User: The target is the PTS lactose/cellobiose transporter subunit IIA from Eubacteriales.

Target sequence: MDETKYSGAFQIIMNAGNSKSAALMAIEAAKDGDFAEADERLREAETEMRAAHQAQIDMIQQEAAGNSVDVNIILVHAQDHLTMAILAKDLAEQFVELYRQMSEMKQQMKQGNDTN

Starting minibinder sequence: SILETTQILIAEIKRVIKRNKALLKEWIAAGDDSKFSKMFKKHLKQTIKDLKKDLKFGKSLEKFVKQLIANQ

Predicted complex (target, then binder):
């Protein structure tokens, strides 16, 4: 009934979802060789992750101060999104670096093949 | 390792799909027809759909990494 009691949990869900989406987009961009876009998407993932963590901290502080958060089941859902976003961001950082190294190796082989 | 991180993500996506399906079942069984309940059930259904796409993507990344390791 009172939708305002859910706003903190949906803030976590929104920011974590945006972070995960940006992280996966970074991997796709790096796969396509667009490292400028990949780096931009990683920065977006970091920004959204920080916002998700802040919303989580705010809700934990409310509970610690004795303010009840009445929507524990939705908080579990929000935590699932946050966990996946953390993993996706970590993975995206690793894949972007992997694709970058592969791209640099291909460039070196191309330069070597072009020298007579 | 990048393979271990990929496999952890795949496992977590599978766990979250299972949890979201269970949560959706609970909300359907409760029979709450409020506007919020209808919206939340719709959100859970969309989340499961999106996670199944993410799972396919994660599995494709795992396959790529395994092939890369096998070729070294």
């Amino acid at each position: 009934m009172d939708e305002t009691k859910y706003s903190g949990a949906f803030q976590i869900i929104m920011n974590a979802g945006n972070s995960k989406s940006a992280a996966l987009m970074a991997i796709e961009a790096a796969k396509d060789g667009d490292f400028a876009e990949a780096d931009e998407r990683l920065r977006e993932a970091e920004t959204e992750m920080r916002a998700a963590h802040q919303a989580q901290i705010d809700m934990i502080q409310q509970e610690a101060a004795g303010n009840s958060v009445d929507v524990n089941i939705i908080l579990v859902h929000a935590q699932d999104h946050l966990t996946m976003a953390i993993l996706a961001k970590d993975l995206a950082e690793q894949f972007v670096e992997l694709y970058r190294q592969m791209s640099e190796m291909k460039q070196q082989m191309k330069q070597g093949n072009d020298t007579n | 390792s990048i393979l271990e991180t990929t496999q952890i993500l795949i496992a977590e996506i599978k766990r979250v799909i299972k949890r979201n399906k269970a949560l959706l079942k609970e909300w359907i069984a409760a029979g709450d027809d409020s506007k919020f309940s209808k919206m939340f059930k719709k959100h859970l259904k969309q989340t499961i759909k999106d996670l199944k796409k993410d799972l396919k993507f994660g599995k494709s990344l795992e396959k790529f990494v395994k092939q890369l390791i096998a070729n070294q």

Model: Every structure and every effect on binding discussed here is inferred by computation, not measured.

User: What does the swap K41I do to the binder?

Model: K41I is predicted to be tolerated. At this position on binder helix 2, neither lysine nor isoleucine keeps a steady contact with the target, which may be why trading a charge for a hydrophobic group matters so little. The starting design remains the parent, the best design so far, on which the next variant is built.

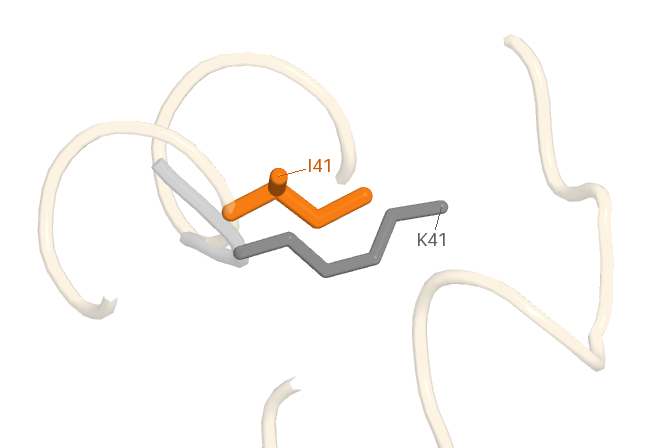
Binder swap K41I, with no target residue near enough to draw; close-ups show the old side chain in gray, the new one in orange and target residues in blue. Throughout, dashed lines are the polar contacts of just the one model drawn; a bond that most other predictions lack is treated as absent in the text.

User: How about E12D, on helix 1?

Model: The prediction is that E12D is tolerated, so the parent stays. Binder E12 lies against target T83 and L87, close to the like charge of target D80. The shorter aspartate keeps only the L87 contact. Relief from repulsion may offset the lost packing.

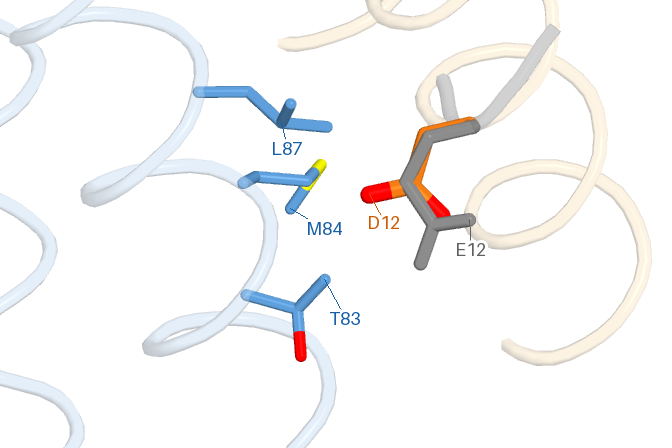
Binder swap E12D with target T83, M84 and L87.

User: What happens with F57W?

Model: This variant is predicted to be damaging and is set aside. F57, on binder helix 2, rests against target L24, I27 and E28. Tryptophan still covers L24 and I27 and forms a hydrogen bond to E28, but elsewhere binder T6 loses target L91 and binder F64 loses target M102. The larger ring may shift how the helices sit, costing more than a hydrogen bond repays.

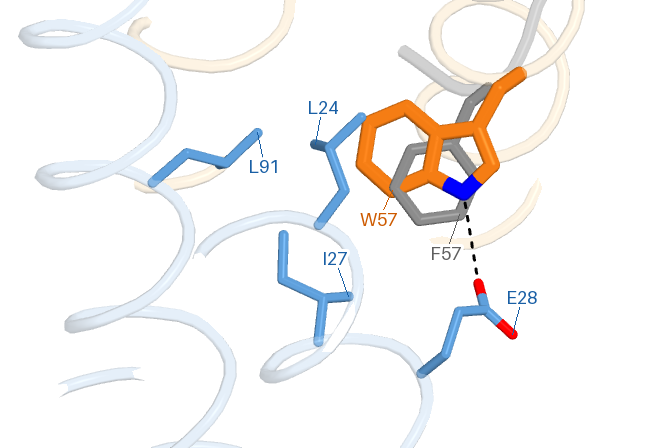
Binder swap F57W with target L24, I27, E28 and L91.

User: And I8V?

Model: I8V is predicted to be neutral, leaving the parent as it is. Both side chains reach from binder helix 1 to target L87, so isoleucine's extra carbon appears dispensable.

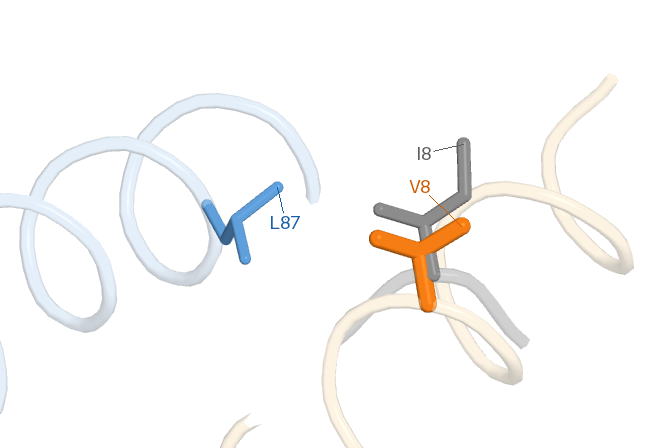
Binder swap I8V beside target L87.

User: How does F64L fare?

Model: It is predicted to be damaging, and the parent keeps F64. That ring, toward the end of binder helix 2, sits against target F95, Y99 and M102. Leucine only grazes F95 and Y99, and binder L68 also loses target L98. This aromatic, hydrophobic patch probably needs a broader surface than leucine offers.

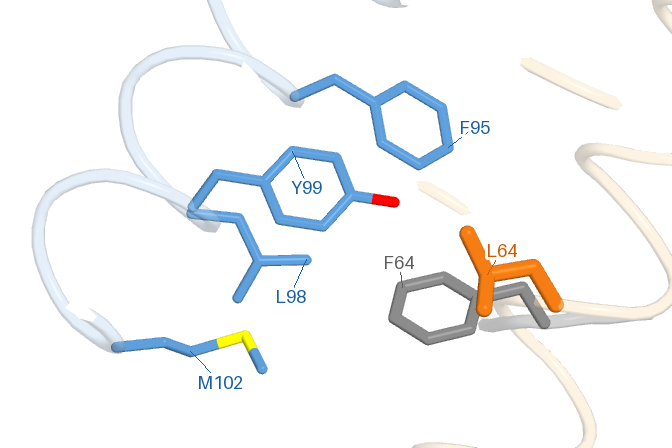
Binder swap F64L with target F95, L98, Y99 and M102.

User: What about F64M at the same position?

Model: The prediction for F64M is damaging too, so it is dropped. Methionine does reach target F95 and Y99, but it misses target M102, and binder L68 again parts from target L98. Together, the two variants suggest that hydrophobicity alone is insufficient here and that the size and flat shape of the ring matter.

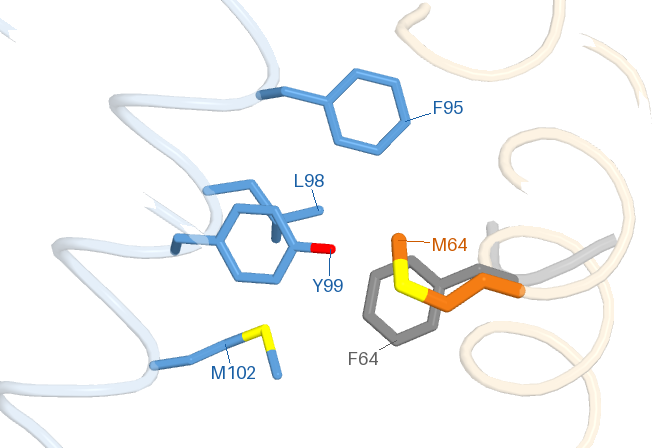
Binder swap F64M with target F95, L98, Y99 and M102.

User: What is the effect of I2N?

Model: I2N is predicted to be damaging and is not kept. At the start of binder helix 1, I2 nestles against target Q94, F95 and L98, with a backbone hydrogen bond to Q94. Asparagine merely brushes those residues. Other contacts along the helix rearrange, with binder L9 gaining target L91 as binder T6 loses it, but the likeliest cause is a small polar group facing a largely greasy surface.

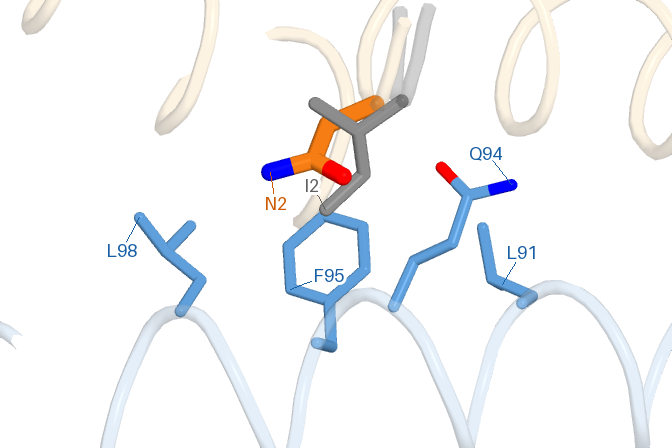
Binder swap I2N with target L91, Q94, F95 and L98.

User: What does I13T do?

Model: This swap is predicted to be advantageous, and the variant becomes the parent. I13, on binder helix 1, hardly meets target M84, whereas threonine settles against it. Binder E12 is no longer near the like charge of target D80, though it also loses target T83, and binder T6 loses target L91. The smaller side chain may let the helix seat differently, but these mixed changes do not establish a cause.

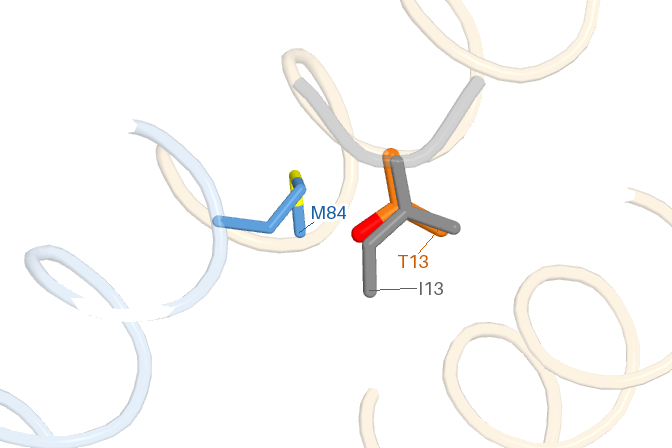
Binder swap I13T beside target M84.

User: How does T47K compare with that parent?

Model: T47K is predicted to be damaging, so threonine stays. T47, on binder helix 2, only skims target H77 and H81. Lysine makes fuller contact with H81, while binder L9 gains target M84 and binder R15 forms a salt bridge with target D80. Those gains do not explain the outcome. One possibility is that a long, charged side chain is costly to bury here.

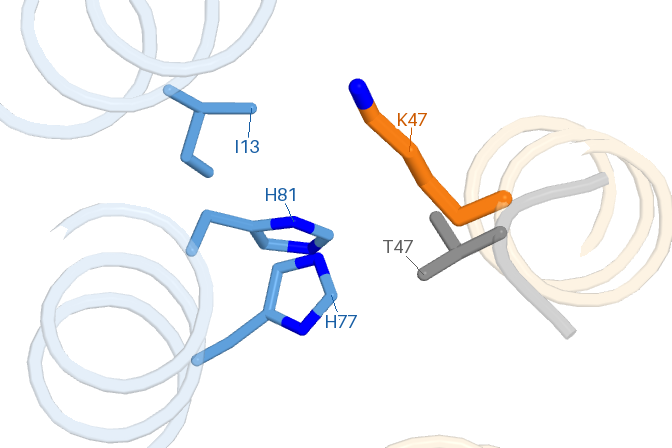
Binder swap T47K with target I13, H77 and H81.

User: And V16Y?

Model: The swap is predicted to be tolerated, with no change of parent. From binder helix 1, V16 touches target D80 and M84. Tyrosine keeps both and adds target T83, but a hydrogen bond from binder N20 to target H77 disappears. There seems to be room for a ring, with gain and loss roughly cancelling.

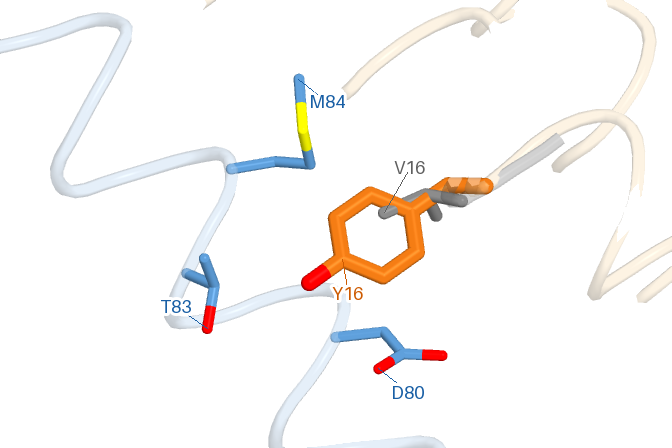
Binder swap V16Y with target D80, T83 and M84.

User: What comes of L9M?

Model: L9M is predicted to be advantageous, and it joins I13T in the parent. Leucine at this position on binder helix 1 leans on target L87, while methionine reaches target L91 instead. Binder E12 also gains target M84, and binder H43 gains target F10 and I13. A flexible, unbranched chain may suit this hydrophobic stretch better and let other parts of the binder settle closer.

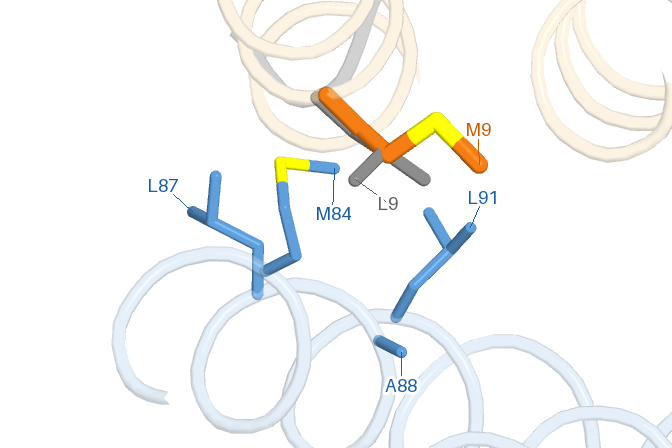
Binder swap L9M with target M84, L87, A88 and L91.

User: What about L61Q?

Model: A damaging effect is predicted, and the parent is unchanged. L61, on binder helix 2, fits among target I27, L91 and F95. Glutamine retains only F95, while binder E12 loses target M84 and binder F57 loses target E28. An amide probably gives up favorable interactions with water and gets little back from these nonpolar neighbors.

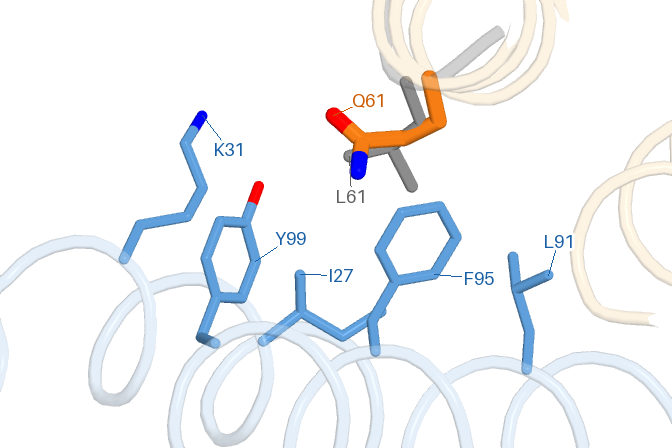
Binder swap L61Q with target I27, K31, L91, F95 and Y99.

User: How does F36E turn out?

Model: F36E is predicted to be tolerated, though it is not carried forward. F36, early in binder helix 2, contacts target M1, E3, Y6, F10 and I74. Glutamate touches target Y6 and D2, close to the latter's like charge. Meanwhile, binder W27 picks up target I74, and binder H43 forms a hydrogen bond to target H81. These gains may compensate, which suggests that even a well-connected side chain can be replaceable.

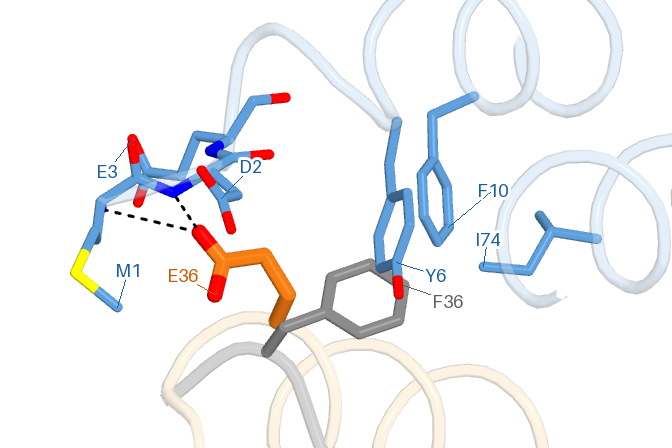
Binder swap F36E with target M1, D2, E3, Y6, F10 and I74.

User: And H43M?

Model: The predicted effect is neutral, so the parent keeps histidine. H43, on binder helix 2, lies against target F10 and I13 and makes a hydrogen bond to target H77. Methionine contacts F10 and H77 without that bond. Among other shifts, binder N20 gains a hydrogen bond to target D80 and binder W27 meets target I73, while binder F36 and F40 both lose target F10. This region seems able to trade one set of contacts for another.

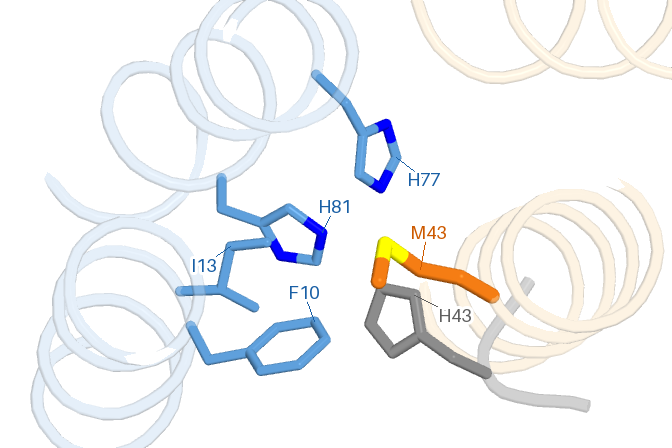
Binder swap H43M with target F10, I13, H77 and H81.

User: What happens with L61F?

Model: L61F is predicted to be severely damaging, and leucine stays. Phenylalanine keeps target I27 and F95 but loses target L91. Binder F57 is also separated from target I27, binder E12 from target M84 and binder H43 from target F10, although H43 gains a hydrogen bond to target H81. The rigid ring may crowd the site. Taken with L61Q, this suggests a need for both leucine's nonpolar character and its shape.

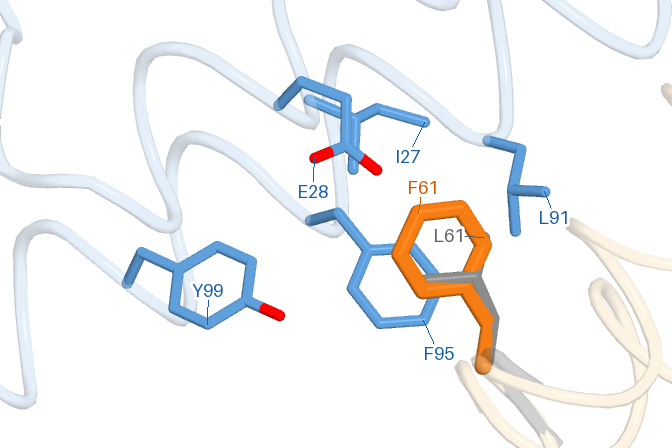
Binder swap L61F with target I27, E28, L91, F95 and Y99.

User: How does M9F fare?

Model: It is predicted to be advantageous, making this variant the parent. Where binder M9 rests on target L91, phenylalanine spans target M84, L87, A88 and L91. The ring appears to fill a broad hydrophobic patch across two turns of the target helix, with the small A88 perhaps leaving room for it. Leucine and methionine each cover only part of that surface.

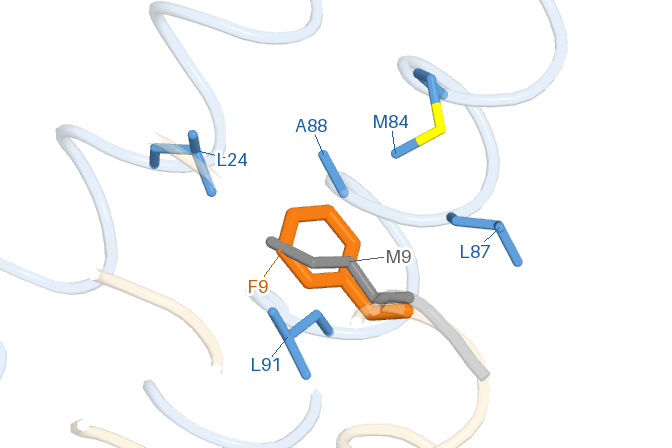
Binder swap M9F with target L24, M84, L87, A88 and L91.

User: Which design ranks best overall?

Model: The variant with F9 and T13 in place of the starting L9 and I13 does. It is predicted to be far better than the start, and its interface is modelled with confidence.

Its sequence is: SILETTQIFIAETKRVIKRNKALLKEWIAAGDDSKFSKMFKKHLKQTIKDLKKDLKFGKSLEKFVKQLIANQ

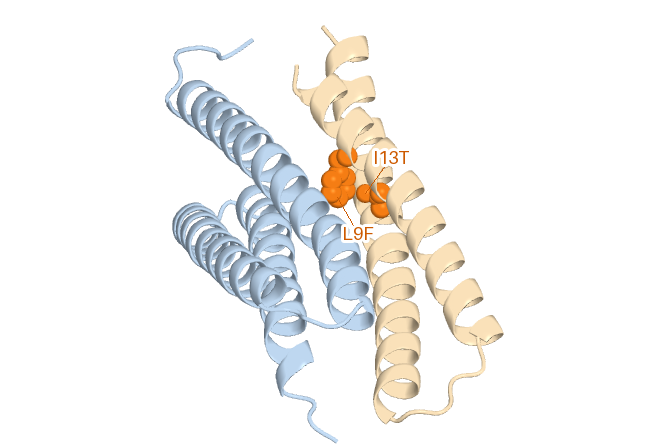
The whole final complex, with the target in pale blue, the binder in pale orange and the side chains that differ from the start as orange spheres.

User: What does this target want from a binder?

Model: The predictions favor two helices presenting well-fitted hydrophobic side chains. On the binder, that means phenylalanine at 9 over target M84, L87, A88 and L91, leucine at 61 among target I27, L91 and F95, and phenylalanine at 64 against target Y99 and M102. They also favor isoleucine at binder position 2 by target F95 and L98, phenylalanine at 57 by target L24 and I27, and threonine over isoleucine at 13, beside target M84.

Around that core, the final model has salt bridges from binder R19 to target D80 and from binder D54 to target K20, plus a hydrogen bond from binder T5 to target Q94, though no variant tests these directly. Binder positions 8, 12, 16, 36, 41 and 43 accept the swaps tried without a clear predicted gain.

The predictions disfavor polar amides at binder positions 2 and 61, leucine or methionine in place of the ring at 64, lysine at 47, tryptophan at 57 and, above all, phenylalanine at 61.